Antibody variants against an Alistipes protein

The target is the large polyvalent protein associated domain-containing protein from Alistipes: MMYSVSTELYEEVVTRLAEAIGGGSYFSGSLTFDREGIECRLTASVIVYRRRESYPEGDRDAIADLVPVWWEFHTTGPEGEMLNDFTFSEVRALF

The starting antibody Fv, with its heavy (HC) and light (LC) chains each numbered sequentially: VH: EVQLVQSGAEVKKPGESLKISCKGSGYNFTVYLIGWVRQMPGKGLEWMGIIIFSGLGTRYSPSFQGQVTISADKSITTAYLQWSSLKASDTAMYYCARAGLKTNPKYDHWGQGTLVTVSS VL: DIVMTQTPLSSPVTLGQPASISCRSSQSSEYNDGNNFFYWLQQRPGQPPRLLIYEASKRESGVPDRFSGSGAGTDFTLKISRVEAEDVGVYYCMQFYDQLFTFGGGTKVEIK

In silico complex, binder last:
């Protein structure tokens, strides 16, 4: 009945979202990808906060938080869309 | 100029359906949400729910979930609030307002209000 | 459910004197150091609501500087340094949390 979102799926969402955000201070859009036969789509509007971090090659502005104003997460299998237990708070916890 | 123009006042009987509107102009509606707010006579403000025009996604206050339907028509930049069967307790002023999706979502523009009166 | 409690319920004030309105929320809307989803609205008699303050302390464009907001976490205050006749109305705190907005019960400001 309900698709259970794994830690690995949350990690994949974080990776793709960070890549899509790049250096921006705001993200609004959709990310669609396939994972183990399940089509995943995140639609979100988020405020991006950064913290300066030091590295041997110099300082960078790393993502410190993603504050959602809006989010939807859809999982679609071979027989259609499935309910899922995704929460954006799990994405935020991985930054 | 940013405007939110609501449909006119309504006088209805219990059991009738109703759909009221909020038409936006003068801004990029794809980066704003529209919220609906109820104010019963002599009472405070109650948040009912929101809709975004992109994808037409909605969120409802728990108090209003299943009691009303929020919808929109992107082609005319209009949001709607709808009842399938009105009750006398739906007598109230209804406001729409917009809030930005790209920043801190603040209700920076409001419609003029639509008075709905439901009585036998 | 989030509960927002405003005090006082009614604040009769002499023209030119200060007014102070408090709001307590059962849930913090703070999302990082010093930033939050907390707001103050004004509703004059017979008019739609108007945004006064966002992010607890930032005045919206066109709002006079006699209005100031303060607070953090769950406790917030709106102050009017010198009440004018046009300030009569009802003031609401509001917050955004987890894609939902919540209003306080309102505080009526009136001239005595």
């Amino acid at each position: 009945m309900m698709y259970s979102v794994s830690t690995e799926l949350y990690e994949e969402v974080v990776t793709r979202l960070a890549e899509a955000i790049g250096g921006g201070s705001y993200f609004s859009g959709s990310l669609t990808f396939d994972r183990e036969g399940i089509e995943c789509r995140l639609t979100a509007s988020v405020i991006v906060y950064r913290r300066r971090e030091s590295y041997p090659e110099g300082d960078r502005d790393a993502i410190a938080d993603l504050v959602p104003v809006w989010w939807e997460f859809h999982t679609t299998g071979p027989e259609g869309e499935m309910l899922n237990d995704f929460t954006f708070s799990e994405v935020r916890a991985l930054f | 100029e940013v405007q939110l123009v609501q449909s006119g006042a309504e006088v209805k009987k219990p059991g009738e359906s109703l759909k009221i509107s909020c038409k936006g102009s003068g801004y990029n509606f794809t980066v704003y949400l529209i919220g609906w707010v109820r104010q019963m006579p002599g009472k405070g403000l109650e948040w009912m729910g929101i809709i975004i025009f992109s994808g037409l996604g909605t969120r409802y206050s728990p108090s209003f979930q299943g009691q009303v339907t929020i919808s929109a028509d992107k082609s005319i930049t209009t949001a709607y609030l709808q009842w399938s069967s009105l009750k006398a307790s739906d007598t109230a002023m209804y406001y729409c307002a917009r809030a930005g999706l790209k920043t801190n979502p603040k209700y920076d523009h409001w419609g003029q209000g639509t008075l709905v009166t439901v009585s036998s | 459910d989030i509960v927002m409690t405003q005090t006082p319920l009614s604040s009769p004030v002499t023209l030119g004197q200060p007014a102070s309105i408090s709001c307590r929320s059962s849930q913090s809307s703070e999302y990082n150091d010093g930033n939050n989803f907390f707001y103050w609205l004004q509703q004059r008699p017979g008019q739609p609501p108007r945004l006064l303050i966002y992010e607890a302390s930032k005045r919206e464009s066109g709002v006079p500087d006699r209005f100031s907001g303060s607070g953090a976490g769950t406790d917030f205050t709106l102050k009017i340094s010198r009440v004018e006749a046009e300030d009569v109305g009802v003031y609401y705190c509001m917050q955004f949390y987890d894609q939902l907005f919540t209003f306080g019960g309102g505080t009526k400001v009136e001239i005595k």

Nothing here is measured, and every structure and effect on binding is a model's prediction.

Per the model, the first step, HC I52V + HC K102I + LC N32I, probably boosts affinity greatly. In CDR-L1, LC Asn32 touches only the target's Tyr49, whereas isoleucine also reaches its Arg51, Ala64 and Asp65. Next door, LC Asp33 gains a salt bridge to that arginine, although LC Phe37 loses target Ile47. The HC positions keep their target partners, Trp70 for 52 and Tyr26 for 102. Broader nonpolar packing at LC 32 is a plausible cause, but no mutation is tested alone. This variant becomes the baseline.

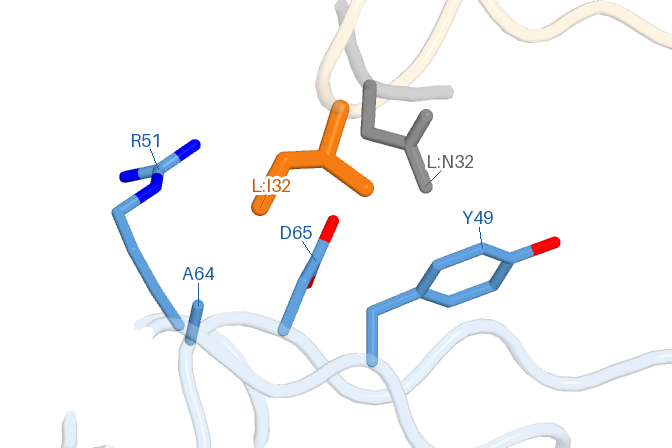
LC N32I beside target Tyr49, Arg51, Ala64 and Asp65, with the old side chain gray, the new one orange and the target's residues blue. In every panel, a dashed line is a polar contact in that particular model; the text counts only contacts that most of the models share.

When HC R59V + HC L101W + HC N104M is applied, binding should weaken sharply. In the baseline, HC Arg59 of CDR-H2 lies against target Trp70 and hydrogen-bonds to the backbone of Trp71. In CDR-H3, HC Leu101 rests on target Ser45 and HC Asn104 grazes target Ile47. The variant cannot be placed reliably, so its contacts are unknown, but valine lacks arginine's reach and polar tip, and tryptophan may crowd the leucine's site. The baseline stays.

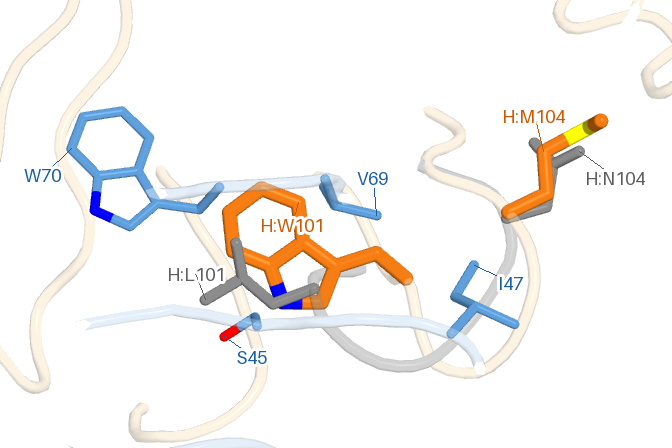
HC L101W + HC N104M, overlaid on the baseline pose, near target Ser45, Ile47, Val69 and Trp70.

HC I102E + HC T103Y + LC Q99V yields a binder predicted to grip far less firmly than the baseline. LC Gln99, in CDR-L3, touches target Trp71 and hydrogen-bonds to its backbone. Valine, whose side chain cannot make that bond, meets target Trp70 instead. HC Glu102 still contacts target Tyr26, HC 103 remains marginal, and LC Tyr31 loses target Tyr49. The lost polar contacts may outweigh a new backbone bond from HC Leu101 to target Tyr26. Nothing is carried forward.

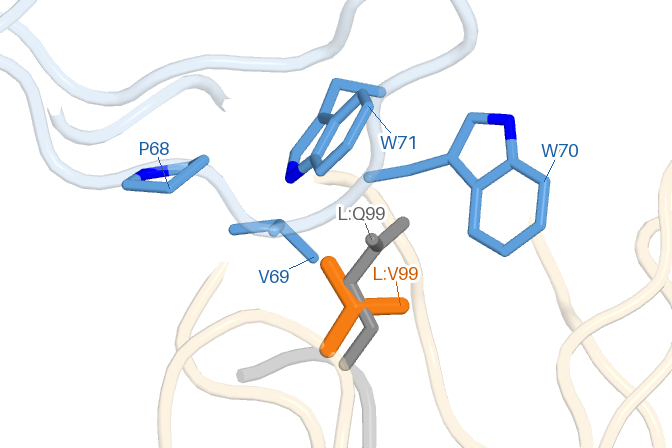
LC Q99V beside target Pro68, Val69, Trp70 and Trp71.

With HC L101H + HC T103M + LC Y31L in place, the antibody is expected to bind much more loosely. Histidine puts a polar ring where HC Leu101 meets target Ser45, while HC Thr103 has only glancing contacts to lose. LC Tyr31 leans on target Tyr49 and Val67 and hydrogen-bonds to the former, so its ring and hydroxyl may be missed. No dependable pose is available to check this, and the baseline stands.

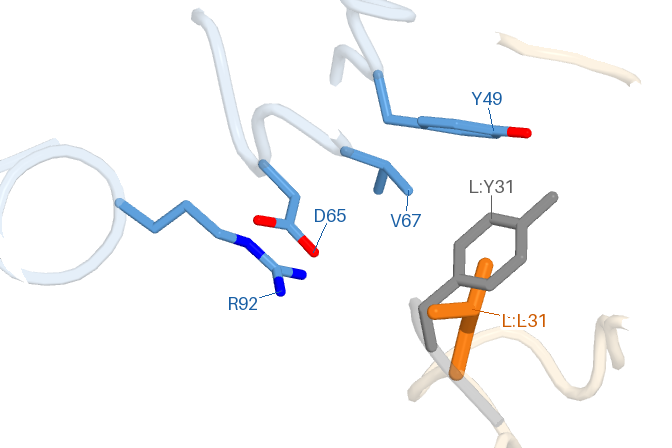
LC Y31L, overlaid on the baseline pose, near target Tyr49, Asp65, Val67 and Arg92.

For HC G55I + HC I102K + HC P105L, the predicted effect on binding is favorable. HC Gly55, in CDR-H2, makes no lasting contact, but isoleucine reaches target Gly29, Thr43 and Trp70. In CDR-H3, HC Leu105 keeps proline's contact with target Val69 and adds Ile47. The restored HC Lys102 stays on target Tyr26.

The pose also shifts. HC Val31 meets target Tyr26, HC Ser54 hydrogen-bonds to target Ser28, and the HC Thr58 backbone bonds to target Trp70. In exchange, HC Ile50 leaves that tryptophan and LC Tyr31 loses its bond to target Tyr49. The new aliphatic side chains probably cover exposed strand surface, including the room above Gly29, which has no side chain. All three mutations enter the baseline.

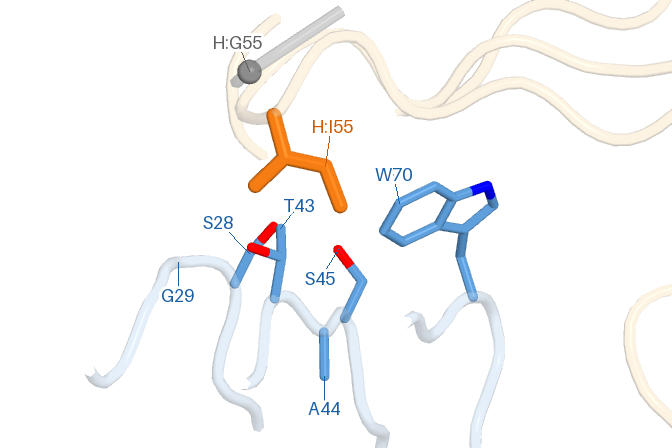
HC G55I, with the old binder overlaid on the new pose, near target Ser28, Gly29, Thr43 and Trp70.

According to the model, HC I55N + HC K102G + LC F37L probably lowers affinity a great deal. Polar HC Asn55 retains only target Trp70, and HC Gly102 merely brushes the tyrosine on which lysine rests. LC Phe37 spans target Ile47, Tyr49 and Val67 in the baseline, but leucine reaches only Val67. HC Arg59 also loses a salt bridge to target Glu72. Thinner packing at each mutated site likely contributes, despite some new contacts elsewhere. The mutations are dropped.

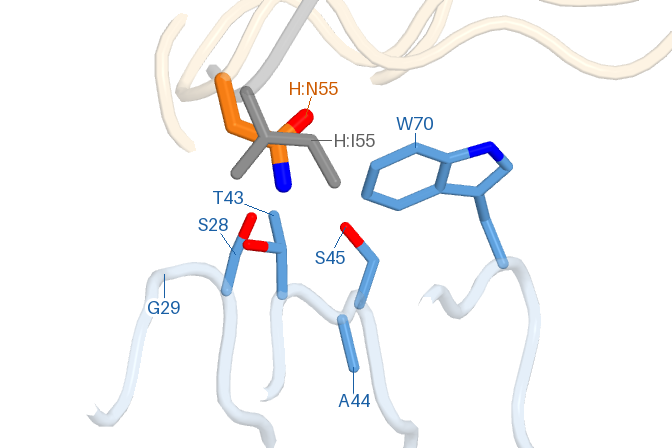
HC I55N beside target Ser28, Gly29, Thr43 and Trp70.

When HC I55L + LC Y31F + LC F96M is introduced, the hold on the target should weaken greatly. HC Leu55 trades target Thr43 for Ser28. LC Tyr31 lies against target Val67 and Arg92, whereas phenylalanine finds no stable partner, suggesting that the hydroxyl helps seat the ring. In CDR-L3, LC Phe96 covers target Val69, but methionine only skims Val67. Even the unmutated HC Arg59 loses target Trp70, Trp71 and Glu72, so conservative swaps can together disturb other loops. The baseline is unchanged.

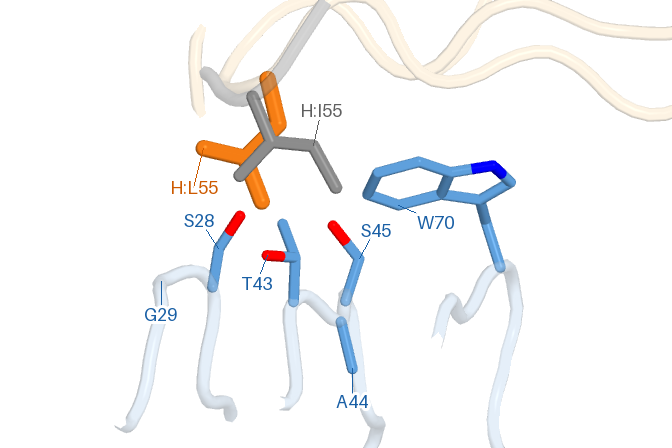
HC I55L beside target Ser28, Gly29, Thr43 and Trp70.

HC S54Y + LC D33G + LC F96P gives a binder modelled to grip much less firmly. It replaces the serine bonded to target Ser28, the aspartate paired with target Arg51 and the ring over target Val69. Tyrosine may be too large for the serine's place, and glycine and proline may reshape their loops, but the model settles on no trustworthy complex. The variant is set aside.

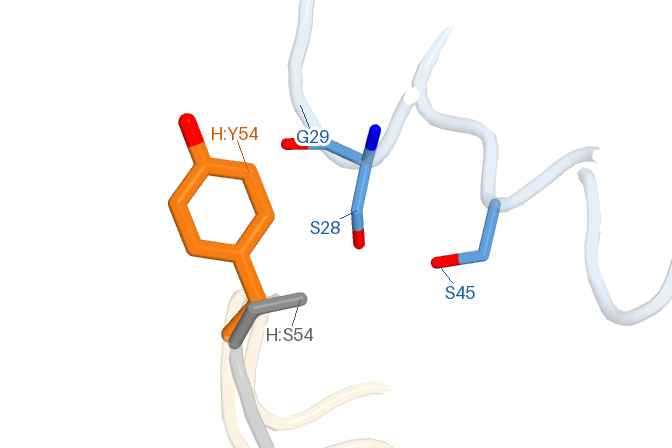
HC S54Y, overlaid on the baseline pose, near target Ser28, Gly29 and Ser45.

Once HC T58D + HC R59V + LC Q99F is made, predicted binding is far looser. In the baseline, HC Arg59 and LC Gln99 both hydrogen-bond to the backbone of target Trp71, which neither new side chain can do. HC Thr58 bonds to target Trp70 through its backbone, and aspartate there adds negative charge just as the partner of target Glu72 disappears. These are inferred causes, since the new pose is uncertain. The baseline holds.

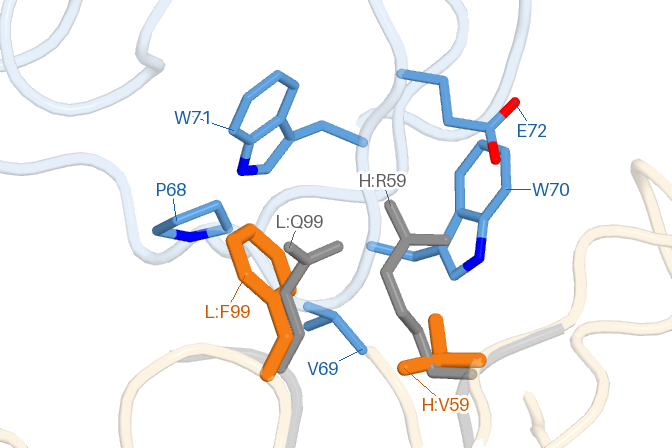
LC Q99F + HC R59V, overlaid on the baseline pose, along target Pro68 to Glu72.

For HC I55M + HC T58F + HC L101N, the computed effect is strongly unfavorable. HC Leu101 covers target Tyr26, Ser45 and Val69, a largely nonpolar patch that asparagine probably suits poorly. Flexible methionine may fit less snugly than HC Ile55 over target Gly29, and HC Phe58 adds bulk near target Trp70. Without a reliable structure, the contacts cannot settle the cause. None of these mutations is kept.

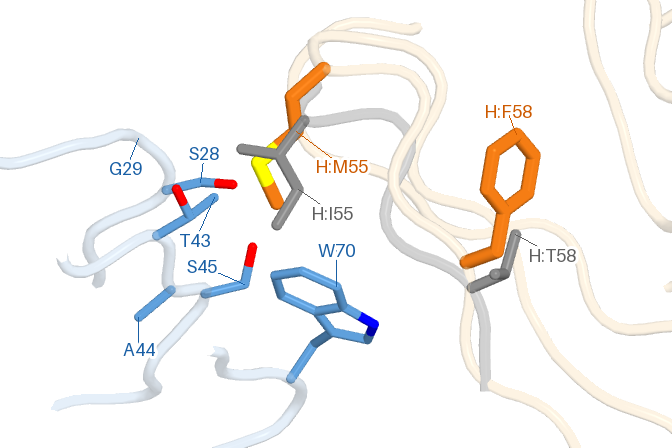
HC I55M + HC T58F, overlaid on the baseline pose, near target Gly29, Thr43 and Trp70.

Per the model, HC K102W + HC L105W + LC I32V probably cuts affinity steeply. Tryptophans replace the lysine on target Tyr26 and the leucine on target Ile47 and Val69, which may overfill the space around CDR-H3. Valine shortens the LC side chain that spans target Tyr49, Arg51, Ala64 and Asp65. The variant's placement is too doubtful to show new contacts, and the baseline remains.

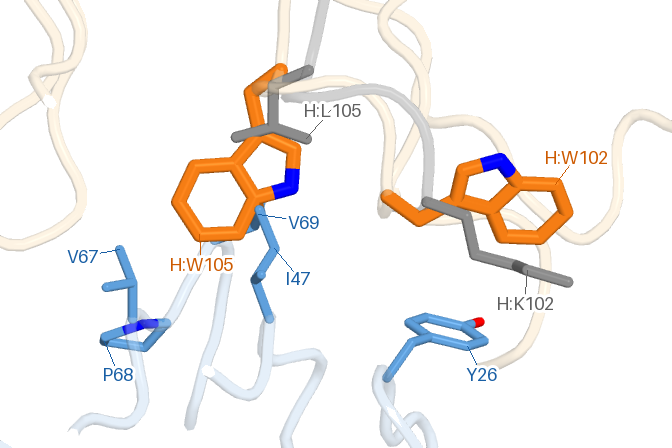
HC L105W + HC K102W near target Tyr26, Ile47, Val67, Pro68 and Val69.

When HC T58I + LC I32Y + LC N35I is applied, binding should strengthen. LC Tyr32 keeps target Tyr49, Ala64 and Asp65, gives up Arg51 and adds a backbone hydrogen bond to Asp65. LC Ile35 meets target Tyr49 as asparagine does, but with a wholly nonpolar side chain. HC Ile58 preserves the backbone bond to target Trp70, and HC Asn104 gains a hydrogen bond to target Tyr49. The salt bridges from HC Arg59 and LC Asp33 both disappear, so a better fit around Tyr49 may more than repay them. This is the new baseline.

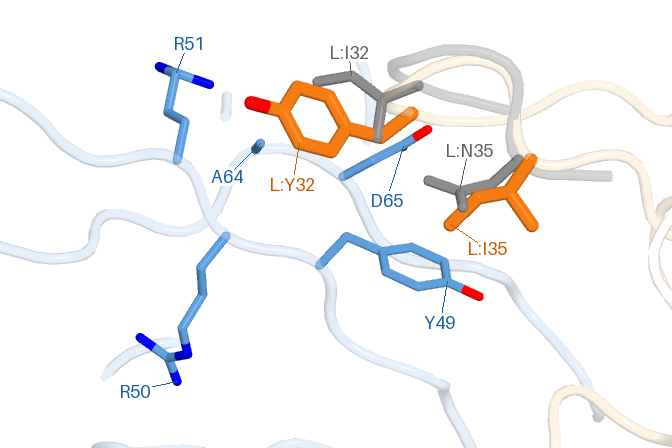
LC I32Y + LC N35I beside target Tyr49, Arg50, Arg51, Ala64 and Asp65.

HC L105F + LC F96K + LC D98V produces a binder expected to hold on far less firmly. HC Phe105 keeps leucine's partners, and LC Val98 only grazes target Pro68 and Val69, where aspartate makes no steady contact. LC Lys96 stays on target Val69 and bonds to the Pro68 backbone, but placing a charge on this greasy patch may be costly. Despite gains elsewhere, packing is lost between HC Arg59 and target Trp70, HC Leu101 and target Val69, and LC Tyr31 and target Val67. The baseline is retained.

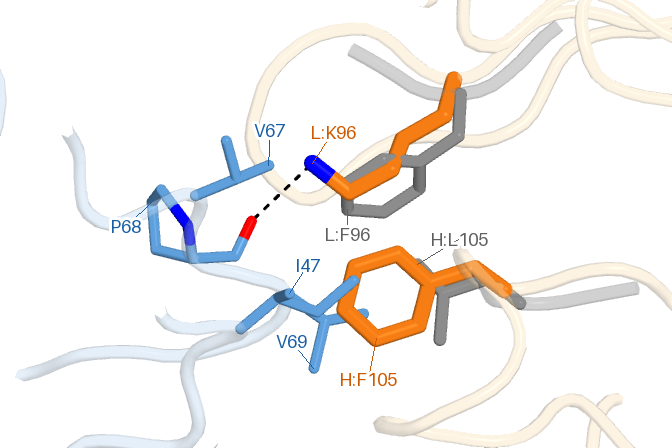
HC L105F + LC F96K beside target Ile47, Val67, Pro68 and Val69.

Carrying HC G57L + HC K102M + LC Y32W, the antibody is predicted to bind much more loosely. HC Gly57 scarcely reaches target Trp70, whereas leucine rests on it and on Thr43. However, HC Ile55 loses both, and HC Val52 loses Trp70, which suggests that leucine displaces its neighbours. HC Met102 meets target Ser25 instead of Tyr26, and LC Trp32 leaves target Tyr49 while gaining Arg50 and Arg51. These mutations are discarded.

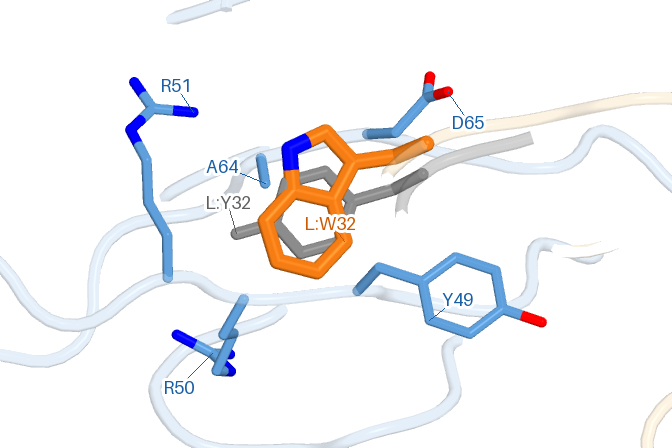
LC Y32W beside target Tyr49, Arg50, Arg51, Ala64 and Asp65.

For HC I55Y + HC R59V + LC F96L, the modelled effect is highly unfavorable. Tyrosine may be too bulky for isoleucine's place over target Gly29, valine cannot reproduce arginine's bond to target Trp71, and leucine removes the ring from target Val69. No convincing pose emerges, as with every variant containing HC R59V, though that mutation never appears alone. The baseline stays.

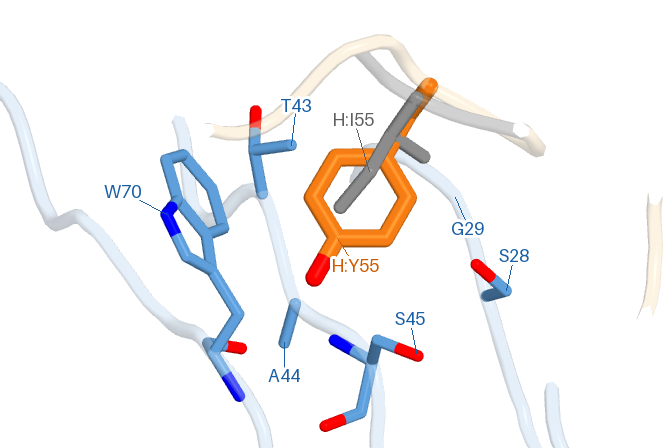
HC I55Y, overlaid on the baseline pose, near target Ser28, Gly29, Thr43 and Trp70.

The best design comes from the twelfth step and differs from the start by HC I52V + HC G55I + HC T58I + HC P105L + LC N32Y + LC N35I. It is predicted to bind far better than the start, with a confidently modelled interface.

Its sequence is: VH: EVQLVQSGAEVKKPGESLKISCKGSGYNFTVYLIGWVRQMPGKGLEWMGIIVFSILGIRYSPSFQGQVTISADKSITTAYLQWSSLKASDTAMYYCARAGLKTNLKYDHWGQGTLVTVSS VL: DIVMTQTPLSSPVTLGQPASISCRSSQSSEYYDGINFFYWLQQRPGQPPRLLIYEASKRESGVPDRFSGSGAGTDFTLKISRVEAEDVGVYYCMQFYDQLFTFGGGTKVEIK

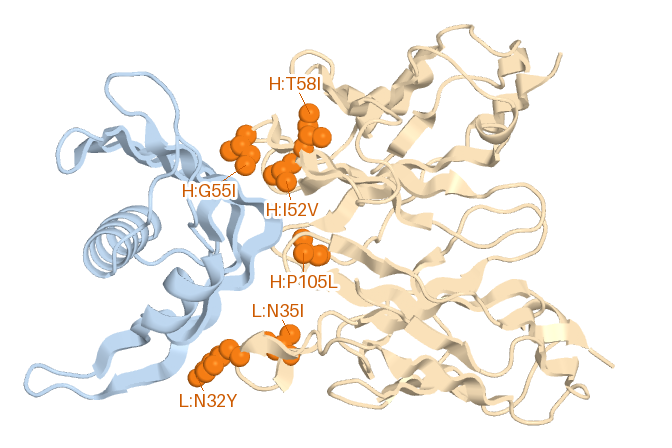
The final complex, with the target pale blue, the binder pale orange and side chains that differ from the start as orange spheres.

Because the mutations come in groups, preferences at single positions are inferences. The predictions favor close nonpolar cover of the target's strands: HC Ile55 over Gly29, Thr43 and Trp70, and leucines at HC 101 and 105 across Tyr26, Ile47 and Val69, with HC Lys102 alongside. They favor aromatic rings, LC Tyr31, LC Phe37 and LC Phe96, around target Val67 and Val69, and LC Tyr32 with LC Ile35 against target Tyr49. They also favor keeping the long polar side chains of HC Arg59 and LC Gln99 bonded to the backbone of target Trp71, and the small HC Ser54 beside target Ser28. Salt bridges appear more expendable.

The predictions disfavor combinations that remove those backbone bonds, put polar or charged groups at HC 55, HC 101 or LC 96, or strip the LC rings. They also count against extra bulk at HC 54, 55, 57, 101 or 105, and against new contacts made at a neighbour's expense.